# Side-chain edits in a minibinder against a DUF3168 domain-containing protein

The starting design was a 93-residue minibinder that laid two helices against its target, a DUF3168 domain-containing protein.

Target sequence: MPIRNQIEAITQTLTGQPAFIYGTVNEINQLADDASFPCVFMYPLQPIGISAQVNGSVDNNFSVYLEFLYKTEFDQYTSDNETYVNQALRMANEFIVKASKYREGDGRYFRIKAGDKAKCLPVYNKFDVNSTGVNLTITLSTMYYEAF

Starting design: SSQEELERQLEELKEEFRARRRVHRIQLMPVLEEREREGEAAVQALGSEQAQAELRQQKHLELIQFEDQQHHDKNEELRPYYLQRKAEIEARF

The predicted pose of the binder on its target:
């Protein structure tokens, strides 16, 4: 099962049940409409590398870029939109907690590697539909998952 | 009704400015693609997979920040005209 499907499954458990959108920025701009918000937008996976463990096992590492977005109007100023940034940050925190507990039915799981590597940046008035929220960058590690 | 026509004209104005922002995004795509190619070339010049992965992540964040700044600057350029047009429409009703 591809990692994006597991990210989607976690997204479906989030408060507010945001839509899940996977793809390039061009694809998202073609698909987004008002009914798609709030949403979690996932960029294509970026493999980072392979780490050998002391016990001889091998970890596959991936960068995952997610945006947690609310529909906003571009005629609003940044200070007016900070409420949505805060809401998106709460959703990103919920995602991290649930991702850290995620397990396959056979007990396999991915691990958020090195918690100090998660980065979260506000975004304002992005995309054609005009959305505001946060960008979350995390590194995932797994021995057993299909990347794609 | 007068109120229904006002709402229709305001929605048309929103769509006009969404279209302007879409044109800007399309024009920006080649710039983003070139910056992405330049970043990947810099990544490929590194000698270890760990160094490549770290730089790739940094270049990705820089690209996101650059794109966000371009959208911000365009929105700040457009917002005064949108608000003026909105006020003109509202004054007719």
């Amino acid at each position: 099962m591809p990692i994006r499907n597991q990210i989607e499954a976690i997204t479906q458990t989030l408060t507010g049940q945001p839509a899940f959108i996977y793809g390039t920025v061009n694809e998202i701009n073609q698909l987004a409409d008002d009914a798609s918000f709030p949403c979690v937008f996932m960029y294509p996976l970026q493999p980072i590398g392979i780490s050998a463990q002391v016990n001889g096992s091998v970890d596959n590492n991936f960068s995952v870029y997610l945006e947690f977005l609310y529909k906003t109007e571009f005629d609003q100023y940044t200070s007016d939109n900070e409420t949505y940034v805060n809401q998106a940050l709460r959703m990103a925190n919920e995602f991290i907690v649930k991702a850290s507990k995620y397990r396959e039915g056979d007990g396999r799981y991915f691990r958020i590697k090195a918690g100090d590597k998660a980065k979260c940046l506000p975004v304002y008035n992005k995309f054609d539909v005009n959305s505001t929220g946060v960008n979350l960058t995390i590194t995932l590690s797994t021995m057993y998952y299909e990347a794609f | 009704s007068s109120q229904e026509e006002l709402e229709r004209q305001l929605e048309e104005l929103k769509e006009e400015f969404r279209a302007r922002r879409r044109v800007h995004r399309i024009q920006l795509m080649p710039v983003l693609e070139e910056r992405e190619r330049e970043g990947e070339a810099a990544v490929q010049a590194l000698g270890s997979e760990q160094a490549q992965a770290e730089l790739r992540q940094q270049k990705h964040l820089e690209l996101i920040q650059f794109e966000d700044q371009q959208h911000h600057d365009k929105n700040e350029e457009l917002r005064p005209y949108y608000l003026q047009r909105k006020a003109e429409i509202e004054a007719r009703f």

Helix 1 presented arginines to the target loop around Asp128. Helix 2 crossed the target's strands near Tyr65 and continued to its Phe74–Tyr77 loop. All structures and binding effects described here were computed, not measured.

1. Gln65Val, in helix 2, left predicted affinity about the same and was not kept. Glutamine had rested against target Leu121, which the shorter valine only grazed, suggesting that this contact contributed little.

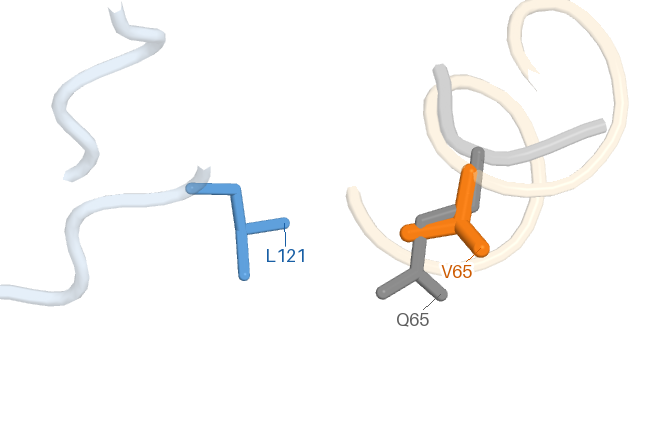
Gln65Val beside target Leu121, with the old side chain in gray, the new one in orange and the target's residues in blue. Each close-up shows one of several predicted models, with close polar atoms joined by dashes; a bond that most other predictions lack is treated as absent in the text.

2. Tyr82Glu was predicted to destabilize the complex, so tyrosine stayed. Its ring, late in helix 2, had lain against target Phe74 and Asp75. The glutamate could not be placed reliably, but losing aromatic packing and bringing an acid near that aspartate were plausible costs.

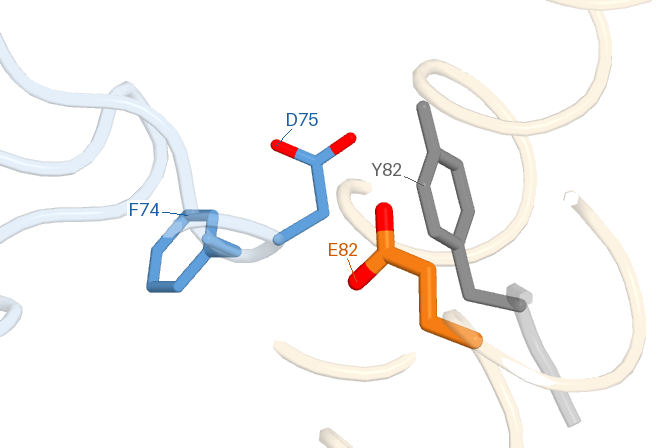
Tyr82Glu with target Phe74 and Asp75.

3. Leu61Gln made little difference to modelled binding and was set aside. The helix 2 leucine had skimmed target Lys119 and Thr137, whereas glutamine hydrogen-bonded to the threonine. That bond may only have repaid the cost of taking an amide out of water.

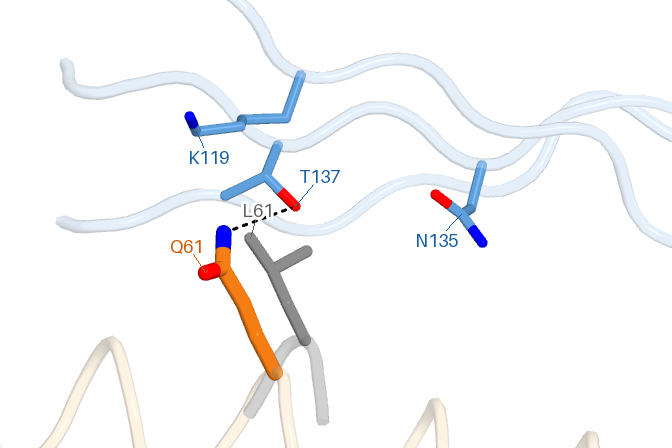
Leu61Gln near target Lys119, Asn135 and Thr137.

4. With His60Leu and Asn75Ala, predicted affinity rose sharply, and this variant became the running best. In helix 2, position 60 exchanged histidine's contact with target Tyr65 for leucine's with target Gln46. Ala75 gave up a hydrogen bond to the backbone of target Asn125 but nestled against that residue and Phe74. Both replacements were easier to bury and better suited to a helix, although their contributions could not be separated.

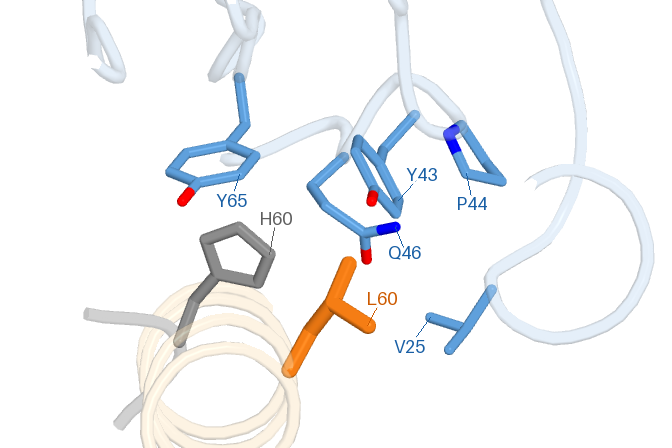
His60Leu among target Tyr43, Pro44, Gln46 and Tyr65.

5. Leu83Glu was expected to hurt binding badly and was rejected. Leucine, late in helix 2, had covered target Asp75 and Tyr77. Glutamate scarcely reached the aspartate, and binder Arg79 lost contacts with target Tyr77 and Asn125. As in round 2, an acid seemed a poor substitute for packing against this acidic loop.

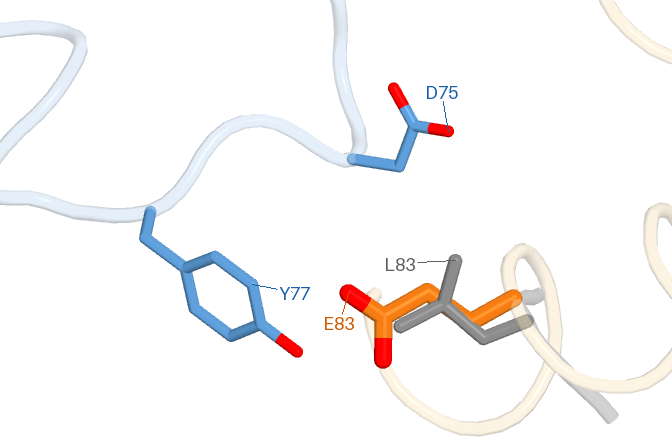
Leu83Glu beside target Asp75 and Tyr77.

6. Gln57Ala was predicted to stabilize the complex and was carried forward. The helix 2 glutamine had touched target Gln46, Ile48 and Ser63, hydrogen-bonding to the serine. Alanine kept the first contact, and its backbone formed a hydrogen bond with target Tyr65. A small side chain may have let the helix settle more comfortably on the strands.

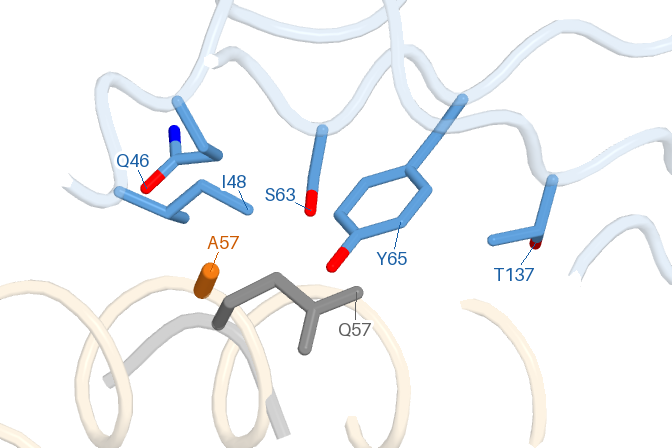
Gln57Ala with target Gln46, Ile48, Ser63 and Tyr65.

7. Gln65Ile and Glu67Asp, both in helix 2, made the design more likely to bind, by the model, and entered the running best. Position 65 remained at the fringe of target Leu121. Asp67 preserved a hydrogen bond to target Asn29 and a salt bridge to target Lys126, while adding contact with target Val25. The shorter acid perhaps fitted more snugly, but neither edit was tested alone.

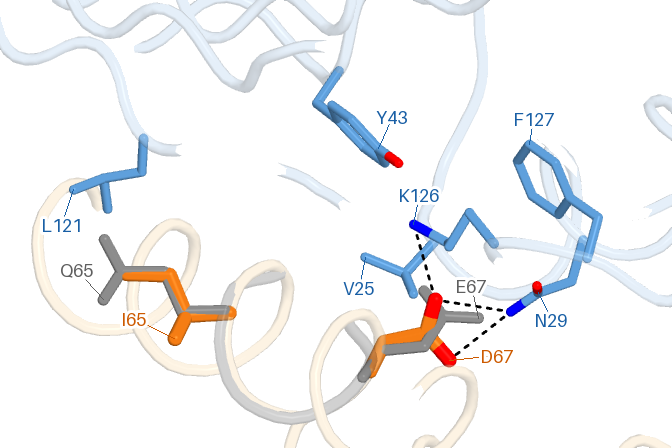
Gln65Ile and Glu67Asp with target Val25, Asn29, Leu121 and Lys126.

8. After Arg21Ser and Arg56Asp, predicted affinity fell steeply, and both were discarded. From helix 1, Arg21 had pressed against target Phe74, Asp128 and Asn130, hydrogen-bonding to the last and to the backbone of target Asn125 and Phe127. Serine retained only the aspartate contact. Position 56, in helix 2, hardly met target Gln46 in either form, so the lost network was the likelier cause.

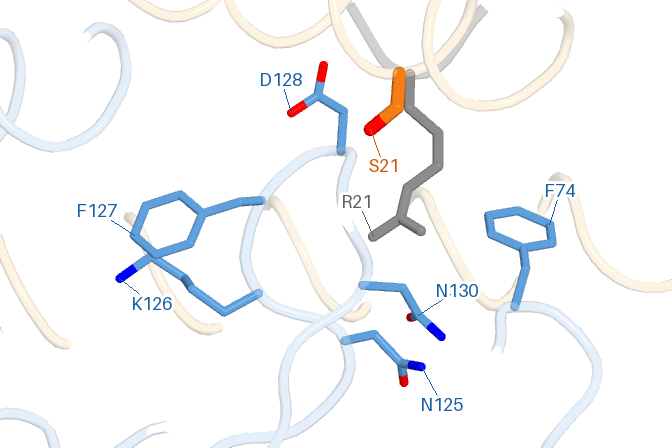
Arg21Ser among target Phe74, Asn125, Phe127, Asp128 and Asn130.

9. Lys14Leu with Glu33Arg was expected neither to help nor to hurt, and the running best stood. In helix 1, leucine removed a salt bridge to target Glu73, while position 33 stayed marginal to target Asn26. The bridge appeared dispensable, as ion pairs exposed to water often are.

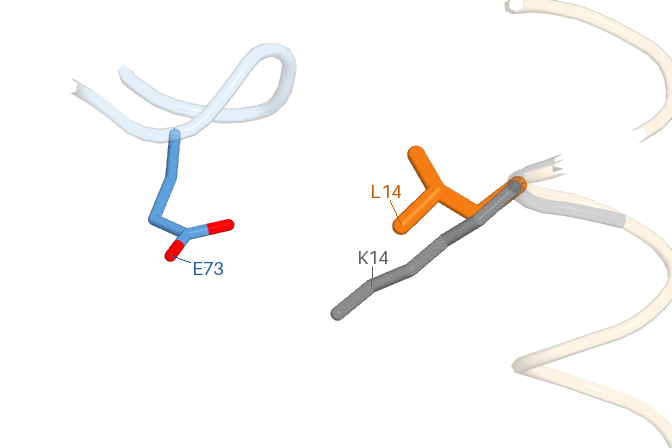
Lys14Leu near target Glu73.

10. Arg18Met and Leu60Tyr left the predicted stability of the complex much as it was and were not retained. In helix 1, methionine kept arginine's contact with target Val129 but lost target Asp128. Tyr60 held leucine's contacts with target Pro44, Gln46 and Tyr65, reached target Tyr43 and Val25, and hydrogen-bonded to the valine's backbone. The wider footprint brought no evident net benefit.

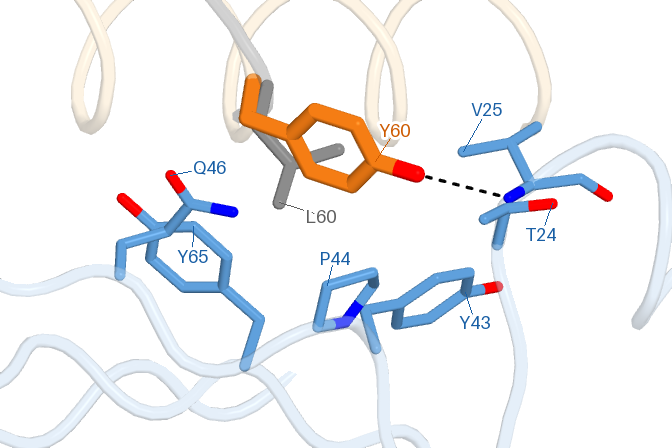
Leu60Tyr among target Val25, Tyr43, Pro44, Gln46 and Tyr65.

11. With Leu60Phe and Tyr82Phe, the design was about as likely to bind, by the model, and neither edit was adopted. Phe60 also extended to target Val25 and Tyr43, while Phe82 held target Phe74 but released target Asp75. Either both edits were tolerated or a gain offset a loss.

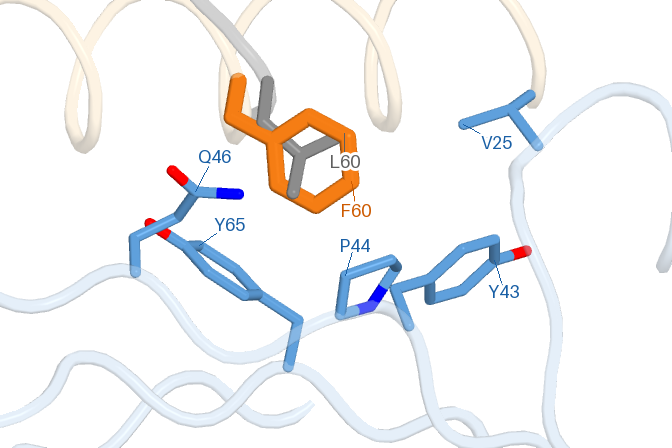
Leu60Phe with target Val25, Tyr43, Pro44, Gln46 and Tyr65.

12. Met29Asn and Ala57Phe were predicted to destabilize the complex and were dropped. In helix 1, Met29 had made packing contact and a backbone hydrogen bond with target Asn26, which asparagine merely brushed. Phe57 spread beyond target Gln46 onto Ser63, Val64, Tyr65 and Thr137, but alanine's backbone hydrogen bond disappeared, and binder Leu60 lost target Gln46 and Tyr65. Crowding at position 57 would agree with round 6, though the methionine's loss may also have mattered.

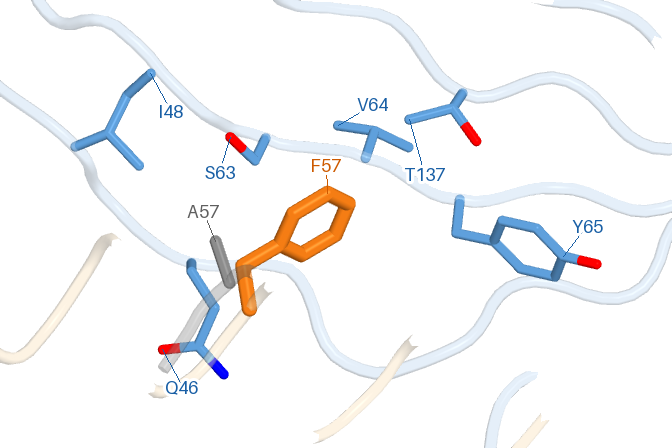
Ala57Phe against target Gln46, Ser63, Val64, Tyr65 and Thr137.

13. Arg25Lys with Arg56Ser produced no clear shift in predicted affinity, leaving the running best unchanged. The helix 1 lysine maintained arginine's salt bridges to target Asp33 and Asp128, suggesting that either positive side chain could serve. Position 56 again had little contact with target Gln46.

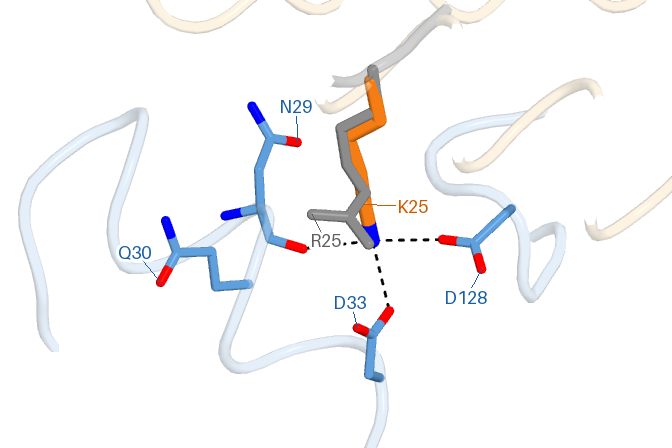
Arg25Lys with target Asn29, Asp33 and Asp128.

14. Glu54Ile and Arg79Ile, in helix 2, were roughly neutral for modelled binding and went no further. Position 54 remained on the edge of target Ile48. Arg79 had hydrogen-bonded to target Asn125 and the backbone of target Phe74 and Gln76, besides packing along that loop; isoleucine touched only the phenylalanine. The contacts did not explain why so large a loss was tolerated.

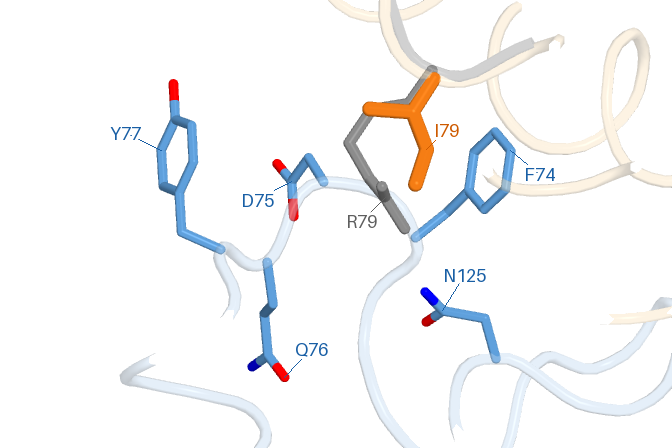
Arg79Ile beside target Phe74, Gln76, Tyr77 and Asn125.

15. Arg21Ser and Asp68Arg made binding less likely, by the model, and were rejected. Serine again lacked arginine's hydrogen bonds, now touching only target Phe127. In helix 2, Arg68 stayed against target Val123 and removed a like-charge pairing with target Glu67, but forfeited the salt bridge to target Lys126. Together with round 8, this implicated the loss of Arg21 without isolating it.

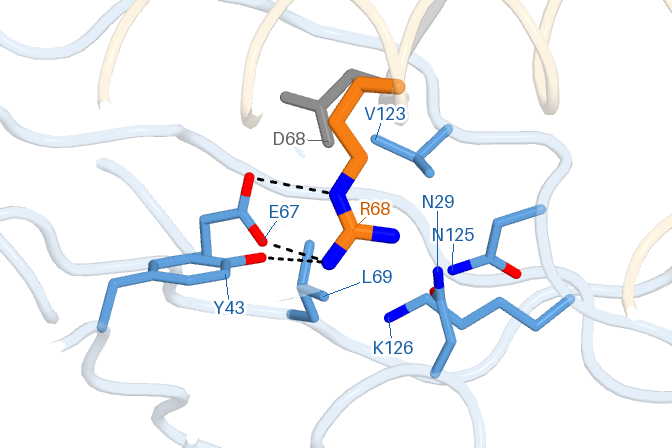
Asp68Arg near target Glu67, Val123 and Lys126.

16. With His71Gln and Ala91Arg, predicted affinity held about level, and neither helix 2 edit was kept. Glutamine reproduced histidine's hydrogen bonds to target Asn29 and the backbone of target Phe127, losing only the packing against that phenylalanine, so the ring appeared optional. Position 91 made no lasting target contact in either form.

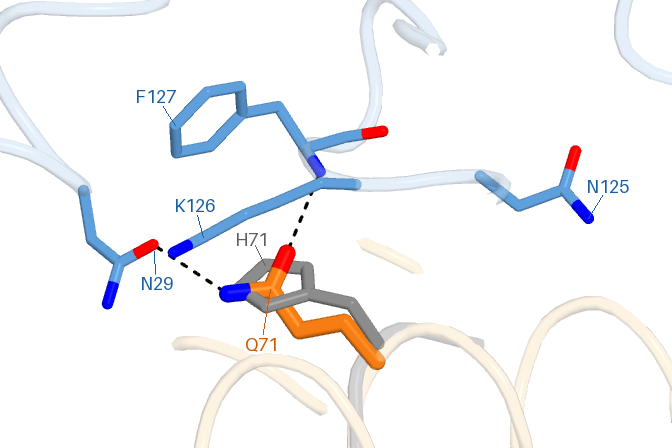
His71Gln with target Asn29, Lys126 and Phe127.

The best design overall came from round 7 and carried Gln57Ala, His60Leu, Gln65Ile, Glu67Asp and Asn75Ala. Its interface was confidently modelled, and it was predicted to be far more likely to bind than the start.

Final design: SSQEELERQLEELKEEFRARRRVHRIQLMPVLEEREREGEAAVQALGSEQAQAELRAQKLLELIIFDDQQHHDKAEELRPYYLQRKAEIEARF

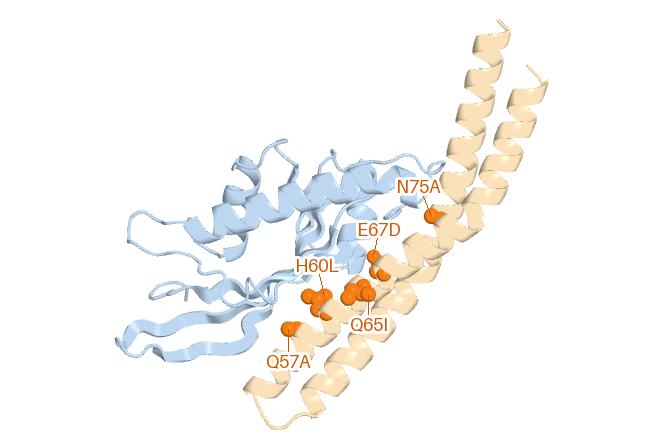
The final complex, with the target in pale blue, the binder in pale orange and side chains that differ from the start as orange spheres.

Against this target, the predictions favored a basic face on helix 1, with Arg21 hydrogen-bonding into the target's Asn125–Asn130 loop and a positive residue at 25 bridging target Asp33 and Asp128. On helix 2, they favored a small residue at 57 and, as paired edits, leucine at 60 with alanine at 75, and isoleucine at 65 with aspartate at 67. Aromatic rings at 60 appeared tolerated. Acids at 67 and 68 met target Lys126, a hydrogen-bonding side chain suited 71, and an aromatic at 82 with leucine at 83 covered the target's Phe74–Tyr77 loop.

The predictions argued most directly against glutamate at binder positions 82 and 83. Paired edits also cautioned against shortening Arg21, or enlarging Ala57 while replacing Met29. Extra contacts alone were no assurance of higher predicted affinity.